Target, a DUF1476 domain-containing protein from Pseudomonadota: MTTFDEREQAFENKFKHDEELQFRIFARRAKLIGLWAAGHLGLDGEDAAGYARQIVDVDFAEPGHRDILRRIHEDFQAKGVDISEHRIEKEMEILLEEARRQIYES

Starting binder, a nanobody: QVQLVESGGGLVQAGGSLRLSCAASGFTLSEYAAAWYRQAPGKEREWVAAISSYSGITKYADSVKGRFTISRDNAKNTVYLQMNSLKPEDTAVYYCYVLADEEYWGQGTQVTVSA

Predicted starting complex, target first:
């Protein structure tokens, strides 16, 4: 279990009985990391938005959210984008807090 | 303009069934994940079910799992919630939700389950 997995589990445990906030926050983060990744893949406009929507769907598949990391890293490798899985993990951590802020402040 | 309109609520006896509809206008619903929420009097709004945009994956709150089914009909630009084996504790206003560029909520439809 990685530090990323431990932090994800702690967030889920903290909000376990408030499934509305948890769902909205994780969905928003998936959108944000998808848009971030789309930028590195050279996508813009509707192509970037479409990529972000695919990432949101990937997040539906499994708890723990590692499928997002795997999918983005694979797409980066296919396009020659030299960004490590660790860097993607750090961005997801930053964007979890940003997603929480957006949901609470909206 | 974006609009979500719920329908299909009503009064039903315990053990009965209802199907809620959420019709979307102003955007293509199939491009986005959708969810149902509910709020009982004096309680906080709670998540009930969600459906993915492309993959057909569905998720349910433990309290409704096995009794409720979320689905979508993209040709009708509509999301459904089939509610079976209804209990008095399912009484609530049910809201449709979509995460697009912004969060969109419907106006709600009342479901009342009598003992």
């Amino acid at each position: 279990m990685t530090t990323f997995d431990e932090r994800e589990q702690a967030f889920e445990n903290k909000f376990k009985h408030d499934e509305e906030l948890q769902f909205r926050i994780f969905a928003r983060r998936a959108k944000l990391i998808g848009l971030w990744a789309a930028g590195h893949l050279g996508l813009d406009g509707e192509d970037a938005a479409g990529y972000a929507r695919q990432i949101v769907d990937v997040d539906f598949a499994e708890p723990g959210h590692r499928d997002i990391l795997r999918r983005i890293h694979e797409d980066f490798q296919a396009k020659g984008v030299d960004i490590s899985e660790h860097r993607i993990e750090k961005e997801m951590e930053i964007l979890l807090e940003e997603a929480r802020r957006q949901i609470y402040e909206s | 303009q974006v609009q979500l309109v719920e329908s299909g609520g009503g009064l039903v006896q315990a053990g009965g069934s209802l199907r809620l509809s959420c019709a979307a206008s102003g955007f293509t619903l199939s491009e986005y994940a959708a969810a149902w929420y509910r709020q009982a009097p004096g309680k906080e709004r709670e998540w009930v079910a969600a459906i993915s945009s492309y993959s057909g994956i569905t998720k349910y709150a433990d309290s409704v799992k096995g009794r409720f089914t979320i689905s979508r009909d993209n040709a009708k630009n509509t999301v459904y919630l089939q509610m079976n084996s209804l209990k008095p504790e399912d009484t609530a206003v049910y809201y449709c939700y979509v995460l697009a560029d912004e969060e969109y909520w419907g106006q709600g439809t009342q479901v009342t389950v009598s003992a």

The site is largely helical. Target Phe23 and Phe60 offer hydrophobic surface, bordered by basic Arg24, Arg28, Lys31 and Arg53 and acidic Glu20 and Asp57. Numbering runs sequentially along each chain, not by an antibody scheme, and all mutations are in the binder.

Every structure and binding outcome here is predicted, not measured. Each mutant is built on and compared with the working design, the best so far.

## Mutant 1

The binder bearing Tyr54 to Asn is predicted to bind about as well as the starting design. This CDR2 residue stops packing against target Asp57 but keeps its backbone hydrogen bond there, suggesting that the ring is dispensable. Tyr54 stays.

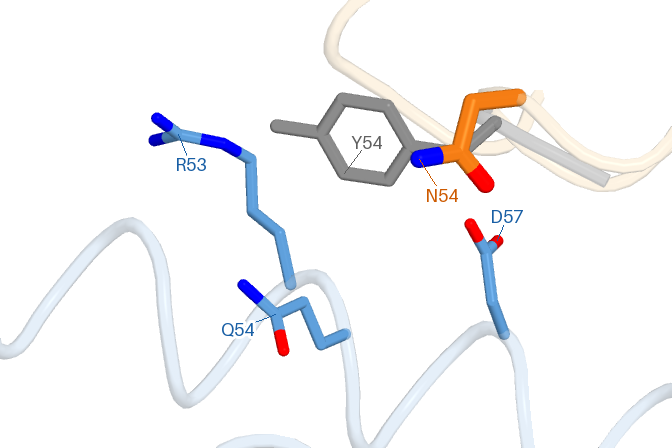
Tyr54 to Asn beside target Arg53, Gln54 and Asp57, with the old side chain gray, the new one orange and target residues blue. Here and below, any dashes link polar atoms that lie close in one sampled model; only those that persist from model to model count as bonds in the text.

## Mutant 2

Given Ala50 to Asp, Tyr54 to Leu and Tyr97 to His, the mutant is expected to fall far short of the working design. No reliable pose emerges. Ala50 and Tyr97 both contact target Phe23, so added polarity may be costly there, though no mutation is isolated.

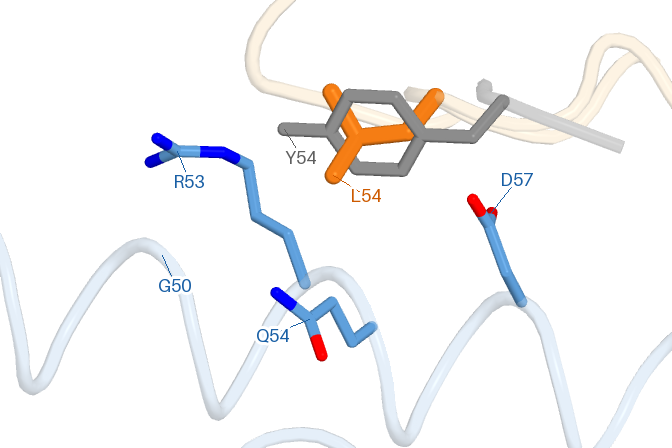
Tyr54 to Leu near target Gly50, Arg53, Gln54 and Asp57.

## Mutant 3

Together, Ala35 to Lys, Tyr54 to Ile and Asp101 to Ser make predicted binding much weaker, with no dependable pose. Lysine brings bulk and charge where Ala35 meets target Phe23. That is a plausible problem, but the changes at 54 and at 101, beside target Lys31, could contribute.

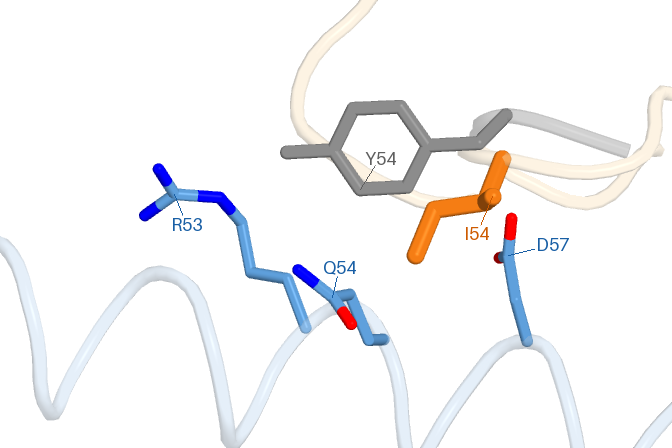
Tyr54 to Ile, overlaid on the earlier pose, near target Arg53, Gln54 and Asp57.

## Mutant 4

The Glu103 to Tyr mutant shows better predicted binding. This CDR3 position gives up a salt bridge to target Arg24 and makes no lasting contact in return. Elsewhere, binder Leu99 gains packing against target Phe23 and Phe60, while binder Arg45 loses its salt bridge to target Glu20. The benefit may therefore be indirect. This becomes the working design.

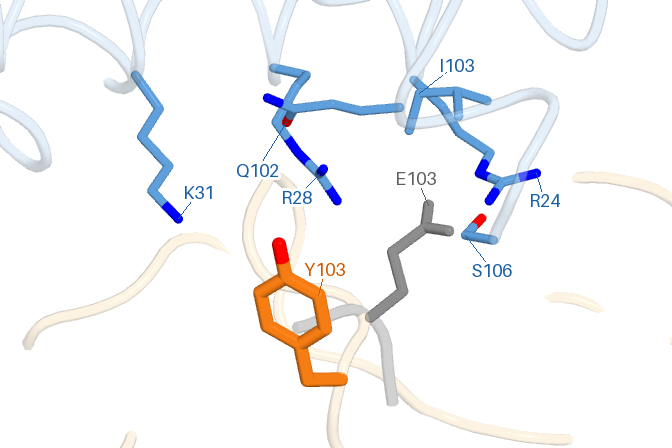
Glu103 to Tyr near target Arg24, Arg28, Lys31 and Ser106.

## Mutant 5

Computed affinity following Ser53 to Thr turns out far lower. In CDR2, serine hydrogen bonds to target Asp57 through both backbone and side chain. Threonine keeps a hydroxyl, so the loop may be sensitive to shape, but there is no trustworthy pose to confirm this.

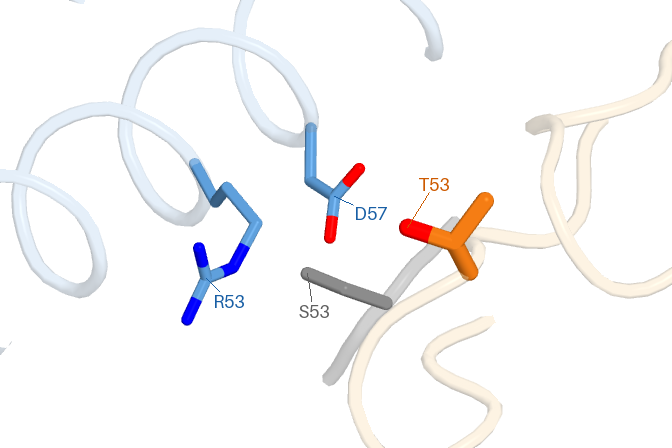
Ser53 to Thr beside target Arg53 and Asp57.

## Mutant 6

Next to the working design, the mutant with Glu31 to Arg, Ser53 to Thr and Asp101 to Tyr is predicted to bind much worse. Its pose is uncertain. It removes the acids paired with target Arg53 and Lys31, although Thr53 alone already causes a large drop.

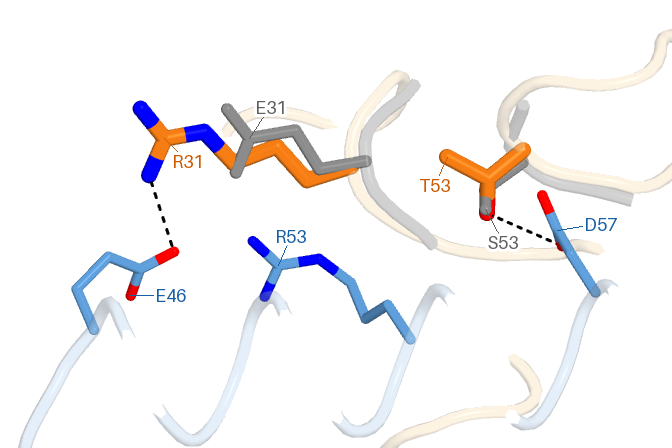
Glu31 to Arg and Ser53 to Thr near target Glu46, Arg53 and Asp57.

## Mutant 7

The binder bearing Glu31 to Asp, Ile57 to Ser and Tyr103 to Glu is modelled as binding far worse, without a credible pose. Serine may be too short to replace isoleucine's packing on target Phe60 and Ala61, and aspartate has less reach toward target Arg53. The three effects cannot be separated.

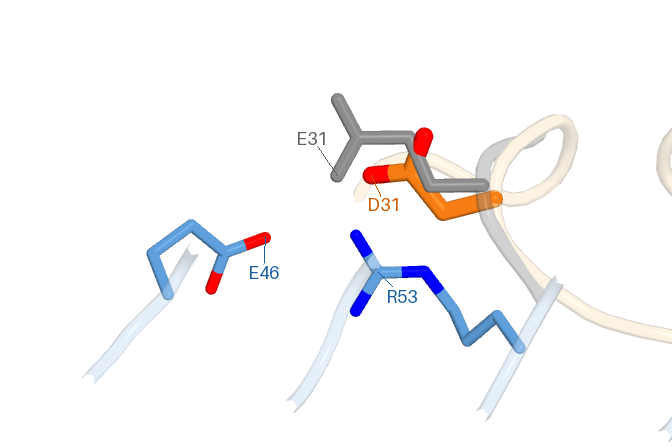
Glu31 to Asp beside target Glu46 and Arg53.

## Mutant 8

Given Glu31 to Leu, the mutant is expected to roughly equal the working design. This CDR1 residue trades its salt bridge with target Arg53 for packing and keeps the backbone hydrogen bond. It also removes a negative charge near target Glu46, so gains and losses may cancel. Glu31 stays.

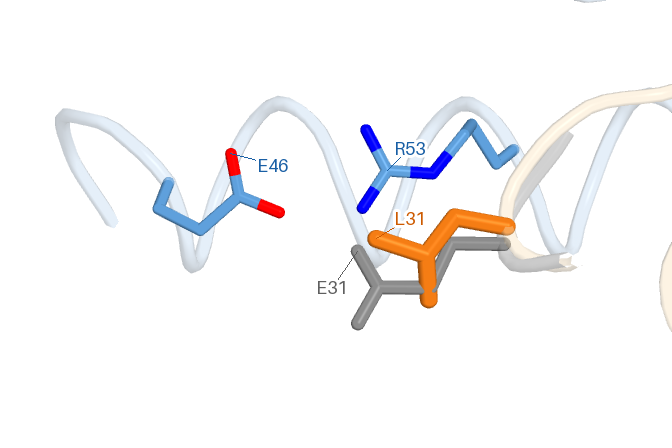
Glu31 to Leu beside target Glu46 and Arg53.

## Mutant 9

Put simply, Ile57 to Arg tightens predicted binding. Arginine's long aliphatic stem can serve as hydrophobic surface, and this CDR2 position still packs against target Phe60 and Ala61. Binder Arg45 regains its salt bridge to target Glu20, while binder Glu102 loses one to target Arg28. A positive charge may also suit the nearby target acids. Arg57 joins Tyr103 in the working design.

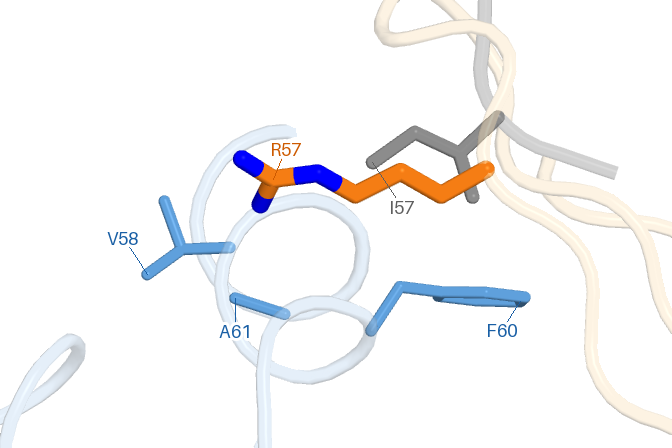
Ile57 to Arg near target Val58, Phe60 and Ala61.

## Mutant 10

The Glu31 to Leu mutant, now carrying Arg57, shows far poorer predicted binding and no reliable pose. The earlier contacts do not explain why removing the same salt bridge to target Arg53 matters now. A neutral mutation need not stay neutral in a new background.

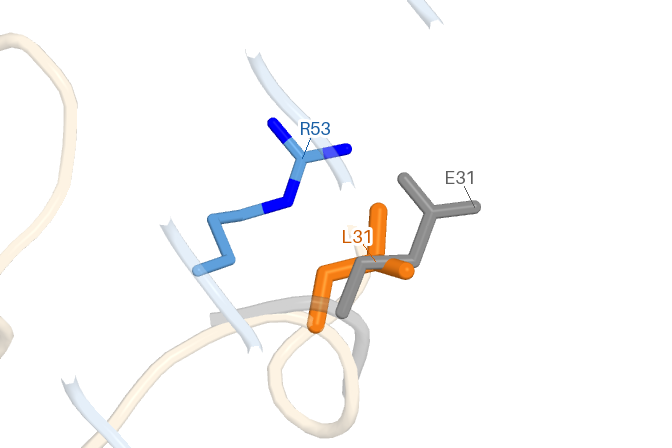
Glu31 to Leu beside target Arg53.

## Mutant 11

Predicted affinity following Ser53 to Pro turns out much lower, and the pose is unresolved. Proline has neither a hydroxyl nor a backbone NH to offer target Asp57, a loss that this background may be unable to offset.

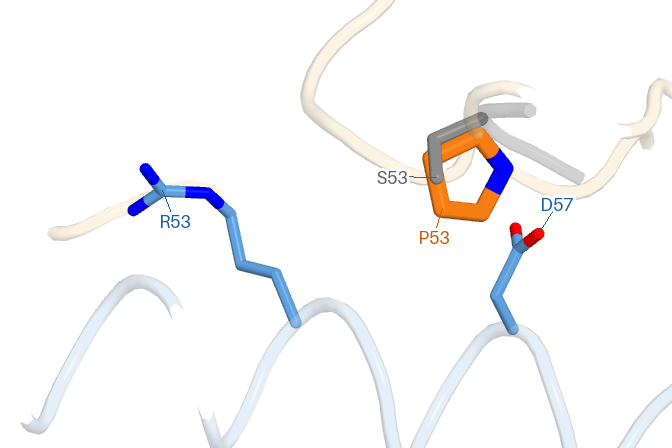
Ser53 to Pro, overlaid on the earlier pose, near target Arg53 and Asp57.

## Mutant 12

Next to the working design, the Ala100 to Gly mutant is computed to bind far worse. Its backbone hydrogen bond to target Arg28 survives, but packing against target Ala27 and Val56 disappears with the methyl group. Glycine may also loosen CDR3.

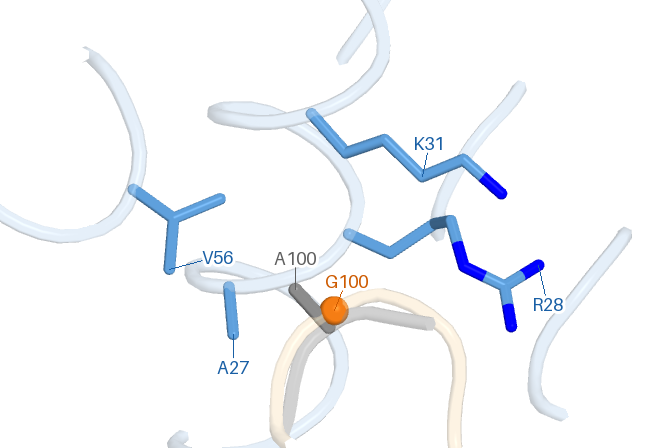
Ala100 to Gly near target Ala27, Arg28, Lys31 and Val56.

## Mutant 13

The binder bearing Ala50 to Phe, Lys59 to Trp and Ala100 to Ser is predicted to bind much worse, with no convincing pose. Ala50 and Lys59 already touch target Phe60, so two large rings could crowd it. Serine also adds polarity at a packing contact, leaving the cause open.

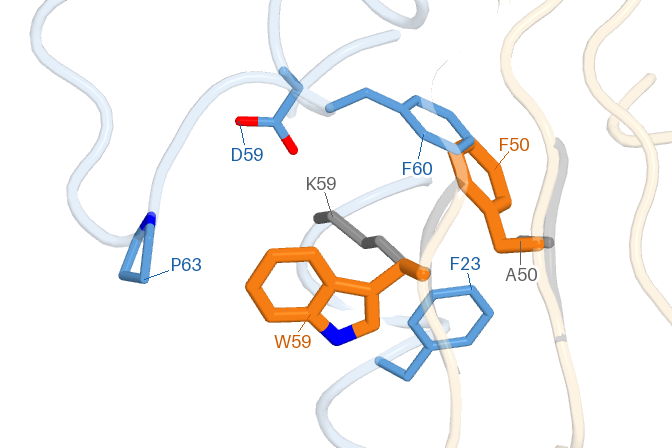
Lys59 to Trp and Ala50 to Phe, overlaid on the earlier pose, near target Phe23, Asp59, Phe60 and Pro63.

## Mutant 14

Given Glu31 to Leu, Ala33 to Ile and Ser53 to Pro, the mutant is expected to fall well short of the working design. No dependable pose forms. Leu31 and Pro53 each cause a large drop alone here, so we learn little about whether isoleucine fits against target Phe60.

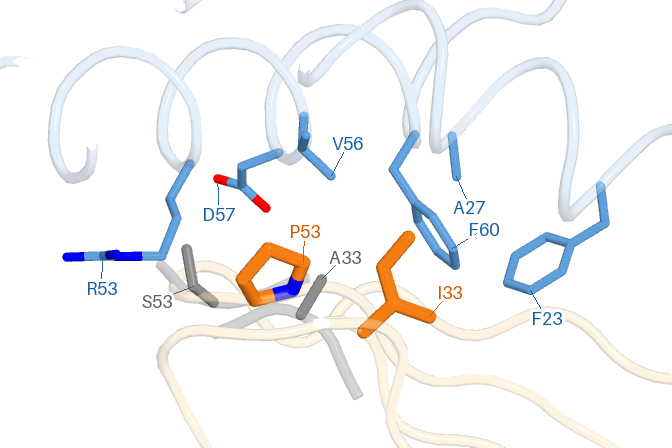
Ala33 to Ile and Ser53 to Pro near target Phe23, Arg53, Asp57 and Phe60.

## Mutant 15

Put simply, Leu99 to Asp makes predicted binding far weaker. Aspartate forms salt bridges to target Arg28 and Lys31, but packing against target Phe23, Ala27 and Phe60 is lost and the pose shifts. A short, charged side chain seems poorly suited to this partly nonpolar spot.

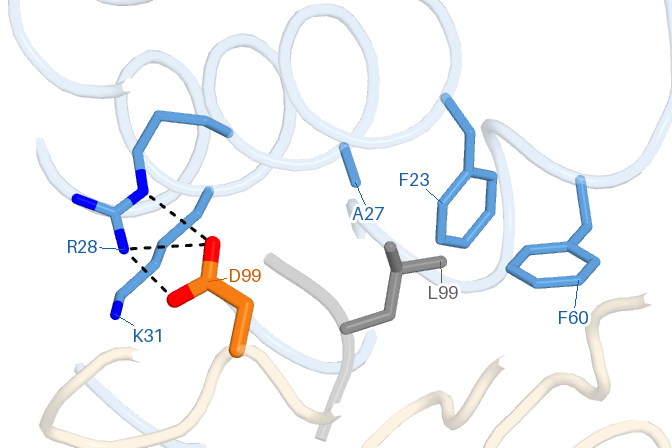
Leu99 to Asp near target Phe23, Ala27, Arg28, Lys31 and Phe60.

## Mutant 16

The mutant combining Ser53 to Pro, Leu99 to Gln and Tyr103 to Glu shows better predicted binding. Pro53 exchanges hydrogen bonds for packing against target Val56 and Asp57. Gln99 leaves the target phenylalanines but packs on target Ala27 and Arg28, hydrogen bonding to the Arg28 side chain and the backbone of both Arg24 and Arg28. Glu103 restores the salt bridge to target Arg24 and adds a hydrogen bond to target Ser106.

Proline alone was harmful, so context evidently matters, but no single mutation can take the credit. All three are kept.

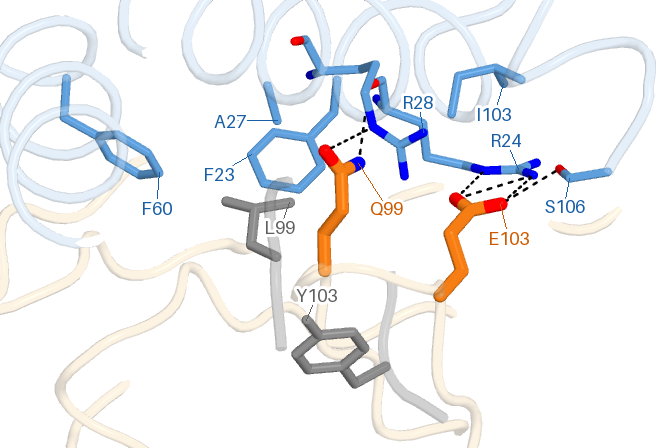
Leu99 to Gln and Tyr103 to Glu near target Phe23, Arg24, Ala27, Arg28 and Ser106.

## What the target wants

Mutant 16 is the best design overall, with a confidently modelled interface and far better predicted binding than the start. Its net mutations are Ser53 to Pro, Ile57 to Arg and Leu99 to Gln.

Final binder: QVQLVESGGGLVQAGGSLRLSCAASGFTLSEYAAAWYRQAPGKEREWVAAISPYSGRTKYADSVKGRFTISRDNAKNTVYLQMNSLKPEDTAVYYCYVQADEEYWGQGTQVTVSA

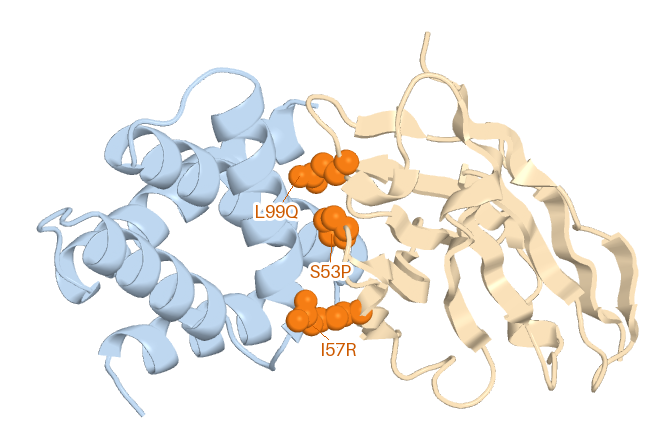
The final complex, with the target pale blue, the binder pale orange and side chains that differ from the start as orange spheres.

The predictions favor covering target Phe23 and Phe60 with small binder residues at 33, 35 and 50, flanked by aromatic Trp47 and Tyr97. They favor arginine at binder position 57, which in the final model both packs on target Phe60 and forms a salt bridge with target Asp57. At 99, they favor an uncharged side chain that packs on target Ala27.

Around this center, binder Glu31, Asp101 and Glu103 pair with target Arg53, Lys31 and Arg24, respectively, and binder Arg45 pairs with target Glu20. Salt bridges alone do not guarantee a predicted gain, and position 103 also accepts tyrosine.

The predictions discourage Thr53, Asp99 and Gly100 in the binder and, less certainly, added bulk or charge at 35 and 50. Leu31 is risky alongside Arg57, and Pro53 is favored only in combination with Gln99 and Glu103.